A binder for this site on the acetyltransferase EpsM, from Staphylococcaceae, faces a chemically mixed surface. Aliphatic and aromatic side chains lie among lysines, asparagines and loop backbone, so covering the nonpolar groups also means accommodating their charged and polar neighbors.

Target sequence: MKPLILIGVGGHSKVIRDIVNQSDEYKLVGYLDNKFEHYYEDNGIFFDSLINIKKYICNNYFFIAIGDNNIRKKIVDSINLPLYKYPVLVHKDATLSKDTVINNGTVVMAKSVINSSTKIGTHCIINTGAIVEHDNEVSDYVHISPGSVVTGGVVIGQRTQVGAGATVIPNVTIGENVIVGAGSTVLNNIEDNIIVVGSPALKLKENNI

Starting minibinder, 66 residues: MVLKTFKFKDHSDAEEVTLLRDKNGKKKFRVLTKGGNKQEPSLKELKELLKGDPKYDEIFKAYEKA

The two are predicted to dock like this:
């Protein structure tokens, strides 16, 4: 099995850990997070500061186990690893069409569905029970939250989050750095850098840093 | 449209690399990983993945000629 290190130790990391522990391909060997000031081990798993990452690069794969899209991107940019060092993690109970493309660093959670001809970018989160229908183009660092439904022919810009239980109708384009509020119904294209809520989803405010 | 497929016996991550043209006629690579996942890396990313592989020159020469 290939040794894998998780970056981040929050709630999202616990879910990623469980996927890795059920994998036949990857073995969890440690965590990196700047909350750890010193190296230590517990039950055969190591913990160290993220600032020490360089000593681990050669022999390990890595996964950014952090839910916030912008933080995930910042970490990837900062540590500057070759993309192949980031596996794709797929829960055994996810359903994937054979002709999907899923790029490095993305996780696909339990009970999610990714249908025919859909392309998922790097470092995405396809969260628990999410449905991503046919012919979607999902850019890098996108979070499709639990129980959301993205229907056919949708385009989603980088760093966008589709909130839990939201629904997106066919052939909509959603821009970059958008937040679609939980339970919202998206009926129209959404421009970059805004937060939308409701049914129908309407602009609430700008999505600033 | 598939133009050429390269298979790997001993690469740690790649099972196959496919040179193809998409529906817009653009050349791209698709990678089938040993884990069964399909990926579409950039040219730079694929060069990093395949660095030191015996098929390196053959693959990128085929890209240039296509």
């Amino acid at each position: 099995m290939k040794p894998l290190i998780l970056i981040g130790v929050g709630g999202h990391s616990k879910v990623i850990r469980d996927i890795v522990n059920q994998s036949d391909e990857y073995k969890l060997v440690g965590y990196l997070d700047n909350k750890f000031e010193h190296y230590y081990e517990d039950n055969g798993i190591f913990f160290d500061s993220l600032i020490n990452i360089k000593k681990y690069i050669c022999n390990n794969y890595f996964f950014i186990a952090i839910g916030d899209n912008n933080i995930r991107k910042k970490i990837v940019d900062s540590i500057n690893l070759p993309l192949y060092k980031y596996p794709v993690l797929v829960h055994k109970d996810a359903t994937l069409s054979k002709d999907t493309v899923i790029n490095n660093g993305t996780v696909v959670m339990a009970k999610s569905v990714i249908n025919s001809s859909t392309k998922i970018g790097t470092h995405c989160i396809i969260n628990t029970g999410a449905i991503v229908e046919h012919d979607n183009e999902v850019s890098d660092y996108v979070h499709i939250s639990p129980g959301s439904v993205v229907t056919g022919g949708v385009v989603i810009g980088q760093r966008t989050q589709v909130g839990a239980g939201a629904t997106v109708i066919p052939n909509v384009t959603i821009g970059e750095n958008v937040i679609v509020g939980a339970g919202s119904t998206v009926l129209n294209n959404i421009e970059d850098n805004i937060i939308v809520v409701g049914s129908p989803a309407l602009k609430l405010k700008e999505n600033n840093i | 449209m598939v133009l050429k497929t390269f298979k790997f016996k001993d690469h740690s991550d790649a099972e196959e690399v496919t040179l193809l043209r998409d529906k817009n006629g653009k050349k791209k690579f698709r990678v089938l990983t040993k884990g069964g996942n399909k990926q579409e890396p950039s040219l730079k990313e694929l060069k990093e993945l395949l660095k030191g592989d015996p098929k390196y020159d053959e693959i990128f020469k085929a890209y240039e000629k296509a």

All structures and effects described here come from structure prediction, with no measurement of binding. Each variant is built on and compared with the reference, the best design up to that point.

E40Q is strongly disfavored by the calculation. In the reference, binder loop residue Glu40 rests against target Val101, makes a backbone hydrogen bond to Asn103 and forms a salt bridge with Lys119. Glutamine is similar in size but neutral, and the variant cannot be placed reliably on the target, which suggests that the charge matters.

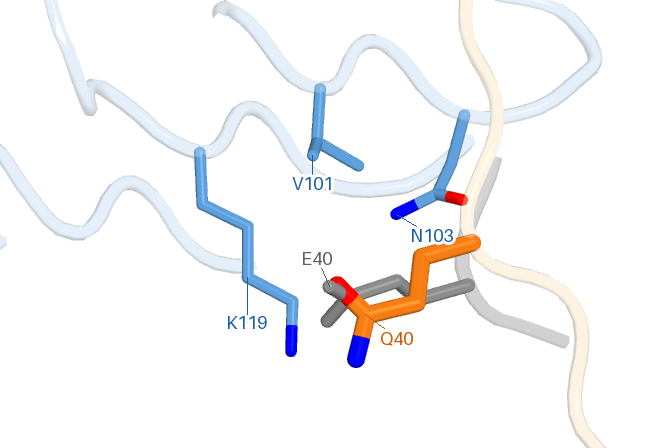
E40Q is shown with the old side chain in gray, the new one in orange and target Val101, Asn103 and Lys119 in blue. Throughout, dashed lines are the polar contacts of just the one model drawn; the text goes by what most predictions agree on, which may be fewer bonds.

Q39I is expected to reduce affinity sharply. Gln39, on the binder's fourth strand, only grazes target Val88 and the stretch from Val101 to Asn104, yet isoleucine leaves the binding mode uncertain. Such light contacts do not explain so large an effect.

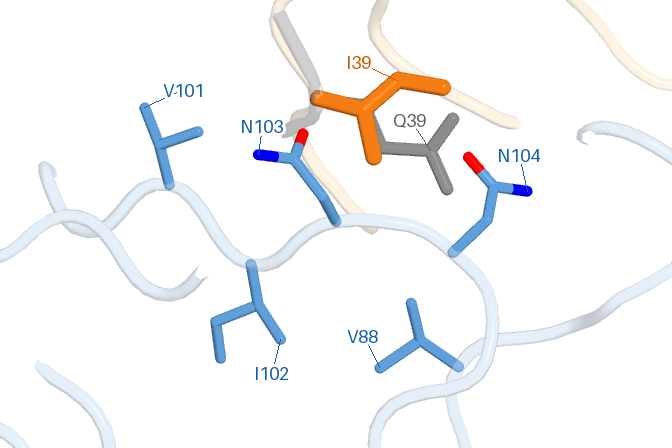
Q39I is overlaid on the reference pose, near target Val88 and Val101 to Asn104.

K28R+K38P is less likely to bind, by the model. Binder Lys28, on the third strand, lies near the like charge of target Lys119, while Lys38, on the fourth, hydrogen bonds to the backbone of target Lys98 and pairs its main chain with that of Ile102. No dependable complex emerges for the variant. Proline lacks an amide hydrogen and could disrupt that pairing, but the two changes are not tested separately.

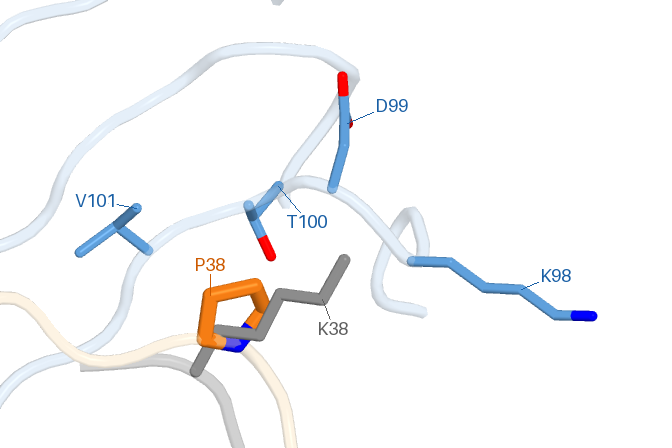
K38P is shown beside target Lys98, Asp99, Thr100 and Val101.

The calculation heavily disfavors E40D+L49P, and gives it no well-defined position on the target. Aspartate keeps the charge of binder Glu40 but has less reach toward target Lys119. Proline replaces Leu49, which lies against target Tyr84, and may distort the binder's first helix. Either change could be responsible.

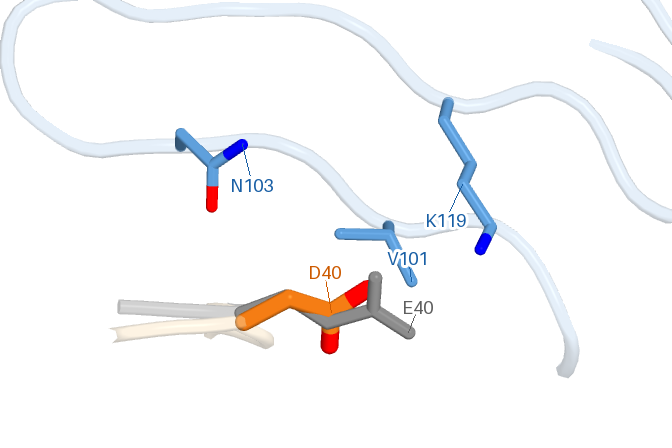
E40D is superimposed on the reference pose, with target Val101, Asn103 and Lys119.

S12P is expected to enhance affinity substantially. This binder loop position makes a backbone hydrogen bond to target Lys2 both before and after the change, so no new contact accounts for the gain. Proline restricts backbone rotation and may hold the loop in a shape suited to the site. The variant becomes the reference.

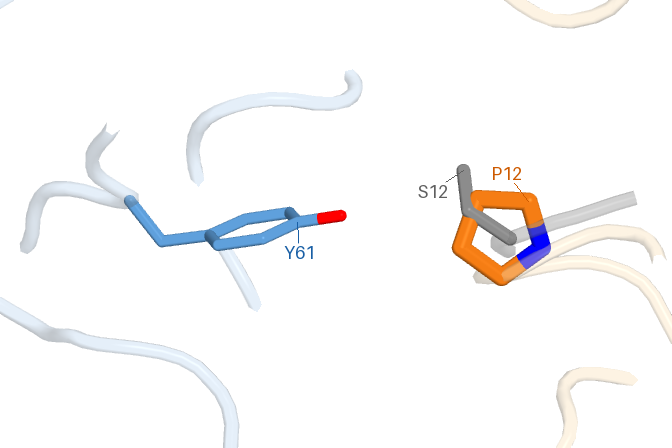
S12P is shown near target Tyr61.

N37Y+E45D is favored by the calculation. On the binder's fourth strand, Asn37 touches target Val88 and hydrogen bonds to the backbone of Ile102. Tyrosine gives up that bond and spreads across Val88, Val90 and Leu96, a nonpolar patch suited to an aromatic ring. In the binder's first helix, Asp45 keeps the contact that glutamate makes with target Leu83. The wider packing is a plausible cause, although neither change is isolated, and both are carried forward.

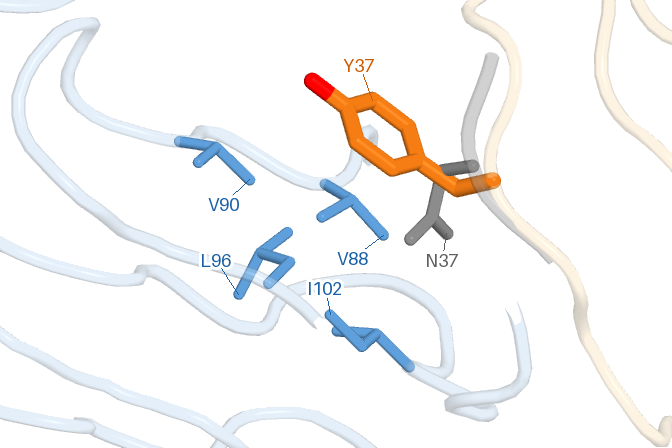
N37Y is shown with target Val88, Val90, Leu96 and Ile102.

By the model, Q39D+E40V is far less likely to bind. Valine removes the binder carboxylate that pairs with target Lys119, and aspartate introduces a charge where binder Gln39 skims target Tyr84, Val88 and Val101 to Asn104. The variant has no reliable docked arrangement, so an acid one position earlier apparently cannot stand in for Glu40.

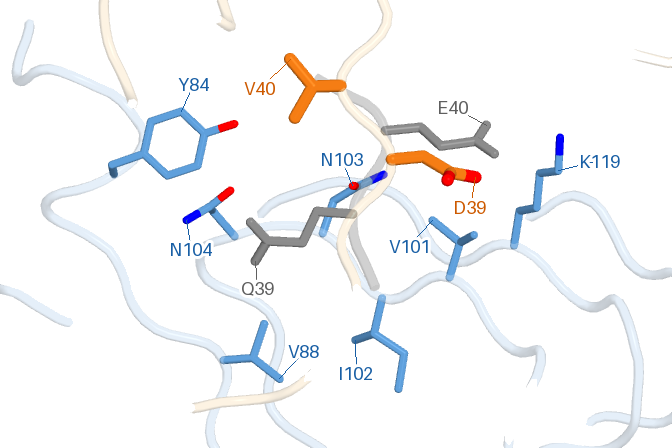
Q39D+E40V is laid over the reference pose, with target Tyr84, Val88, Val101 to Asn104 and Lys119.

E40S is expected to reduce affinity greatly, and its placement is unresolved. Serine could in principle preserve the backbone hydrogen bond to target Asn103, but it offers no charge to Lys119 and little surface to Val101. Together with E40Q, this points to the glutamate side chain itself.

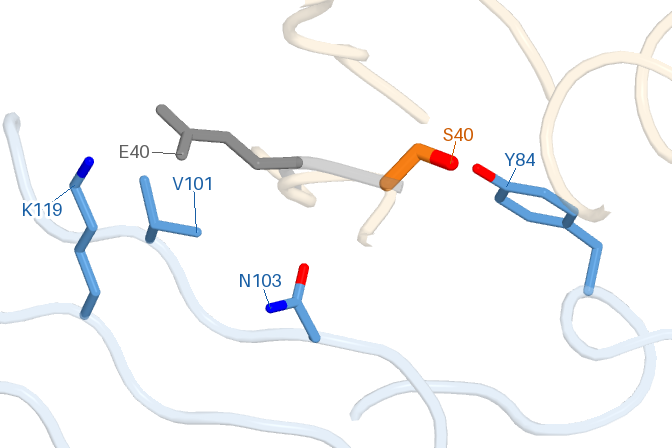
E40S is overlaid on the reference pose, near target Tyr84, Val101, Asn103 and Lys119.

E48D makes binding more likely, by the model. Glu48, in the binder's first helix, only brushes target Pro82, whereas aspartate settles against both Pro82 and Tyr84. Because the charge is unchanged, the gain probably reflects a closer fit of the shorter side chain. Asp48 joins the reference.

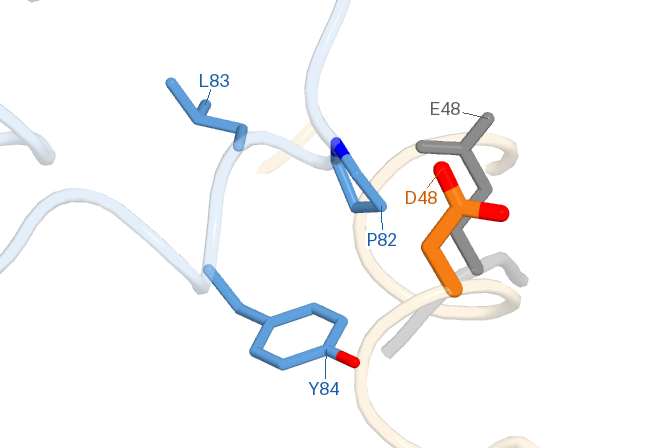
E48D is shown with target Pro82, Leu83 and Tyr84.

K38M+E40Y is strongly disfavored by the calculation. In the current reference, binder Lys38 leans on target Val101 and retains its main-chain bond with Ile102. Methionine could support both, while tyrosine at binder position 40 adds bulk and cannot form the salt bridge with target Lys119. The lack of a credible complex fits the other Glu40 replacements, though Met38 may contribute.

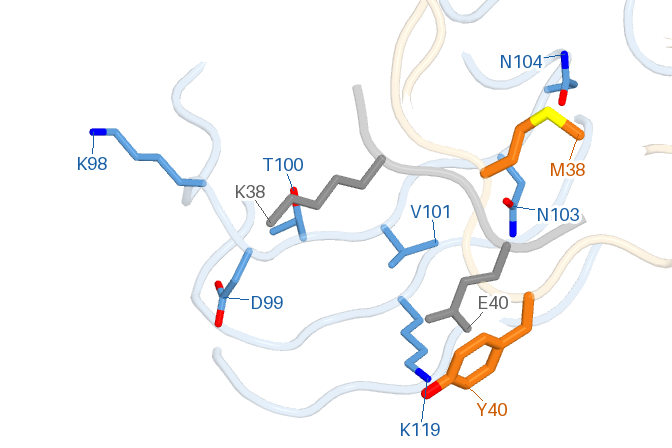
K38M+E40Y is superimposed on the reference pose, with target Lys98 to Val101, Asn103, Asn104 and Lys119.

P12I+D45Q is expected to reduce affinity. Binder Ile12 keeps the backbone hydrogen bond to target Lys2 and adds packing against it, and Gln45 still meets target Leu83, so the contacts do not explain the decline. A more flexible loop or the loss of a short acidic side chain from the helix could be the cause.

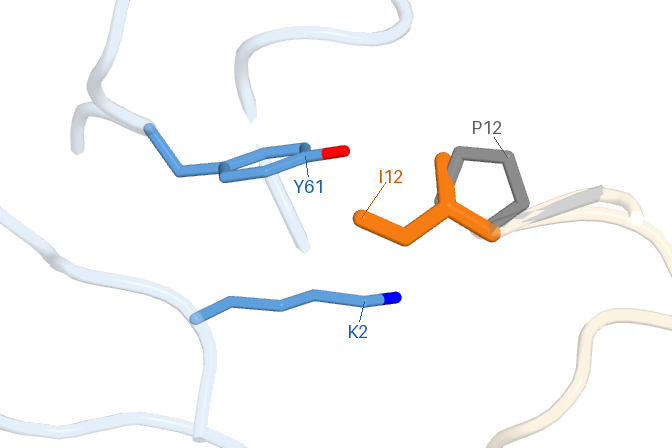
P12I is shown beside target Lys2 and Tyr61.

The calculation disfavors D13E. Binder loop residue Asp13 forms a salt bridge with target Lys2, and both hydrogen bonds to and rests against Tyr61. Glutamate preserves all of these interactions. Its extra methylene may make the same geometry more costly to adopt.

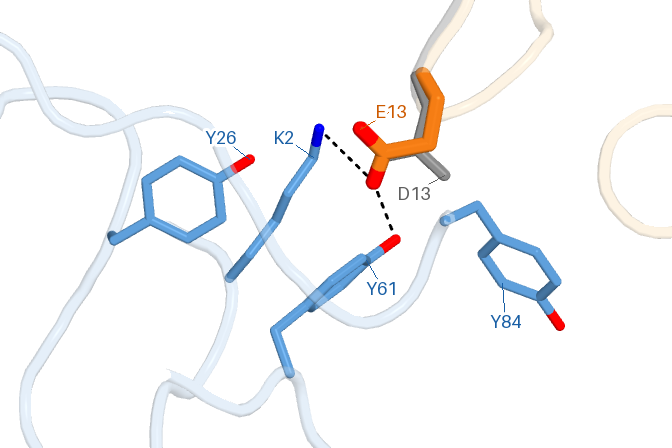
D13E is shown with target Lys2, Tyr26, Tyr61 and Tyr84.

D45L is much less likely to bind, by the model. Leucine contacts target Leu83 as aspartate does, and binder Glu40 even gains packing against target Lys119, so the contacts leave the drop unexplained. Despite its nonpolar neighbor on the target, this helix position appears to prefer a small, charged side chain.

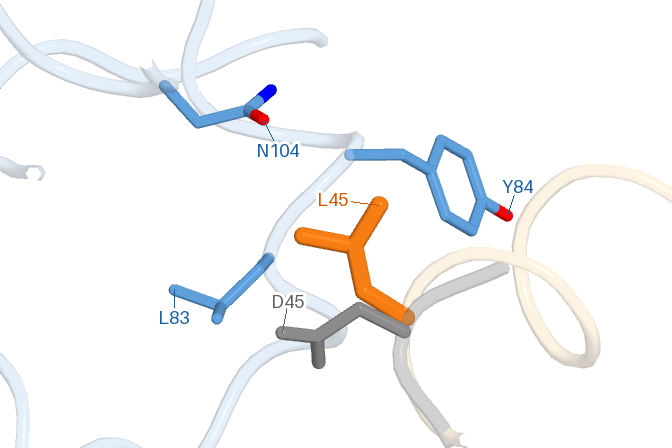
D45L is shown near target Leu83, Tyr84 and Asn104.

For D13Y+D45F, a large reduction in affinity is expected, and the model finds no convincing bound arrangement. Tyrosine removes the binder charge that pairs with target Lys2, while phenylalanine puts a bulky nonpolar group at binder position 45, where leucine is also disfavored. Both may contribute.

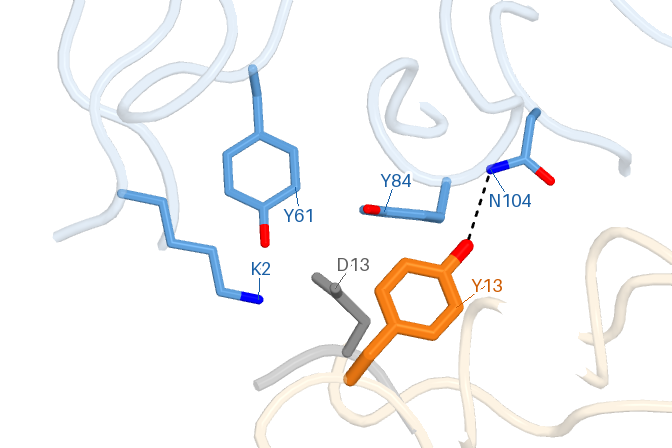
D13Y is shown with target Lys2, Tyr61, Tyr84 and Asn104.

Q39D on its own is strongly disfavored by the calculation. In the current reference, binder Gln39 hydrogen bonds to target Asn104, but aspartate loses that bond and lies against Asn103 instead. Binder Lys38 also loses contact with target Val101, and binder Asp48 with Pro82 and Tyr84. The shorter, charged side chain seems to disturb how both strand and helix are seated.

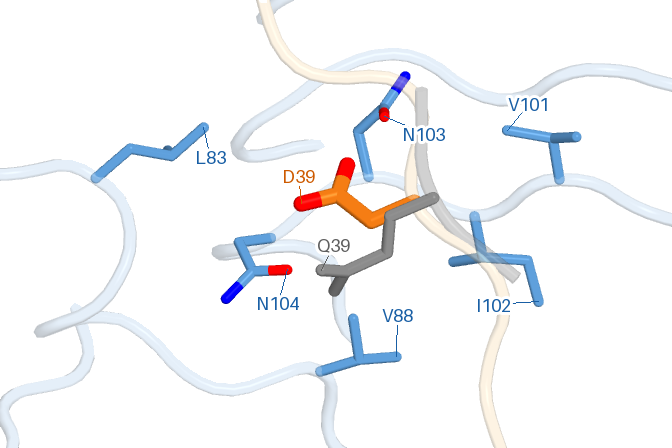
Q39D is shown with target Leu83, Val88 and Val101 to Asn104.

The best design overall carries S12P+N37Y+E45D+E48D. Its interface is predicted with confidence, and the calculation strongly favors it over the start.

Final sequence: MVLKTFKFKDHPDAEEVTLLRDKNGKKKFRVLTKGGYKQEPSLKDLKDLLKGDPKYDEIFKAYEKA

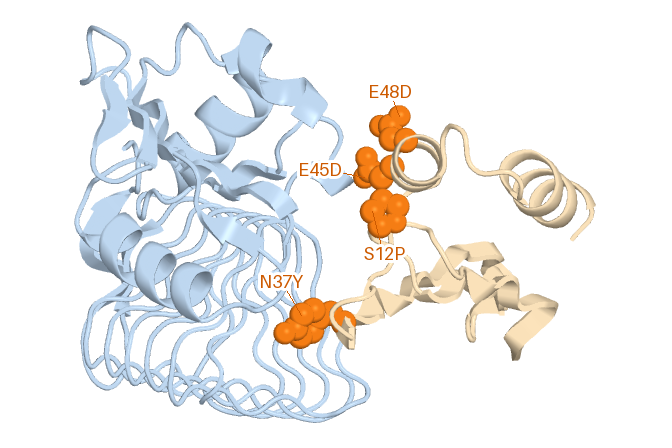
The whole final complex is shown with the target in pale blue, the binder in pale orange and the side chains that differ from the start as orange spheres.

The predictions favor a binder that meets target Lys2 and Lys119 with carboxylates: aspartate at binder position 13, which also engages target Tyr61, and glutamate at position 40, which also covers target Val101. Proline is preferred at position 12, probably to steady the loop. Along the fourth strand, the favored design has an aromatic ring at 37 over target Val88, Val90 and Leu96, a backbone at 38 able to pair with target Ile102, and a neutral glutamine at 39 reaching target Asn104. In the helix, short aspartates at 45 and 48, together with Leu49, cover target Pro82 to Tyr84. The calculations argue against removing the charge of Glu40, lengthening Asp13, replacing Gln39 with isoleucine or aspartate, and placing large nonpolar residues at 45. Proline at 38 or 49 also looks unfavorable, although each appears only alongside another change.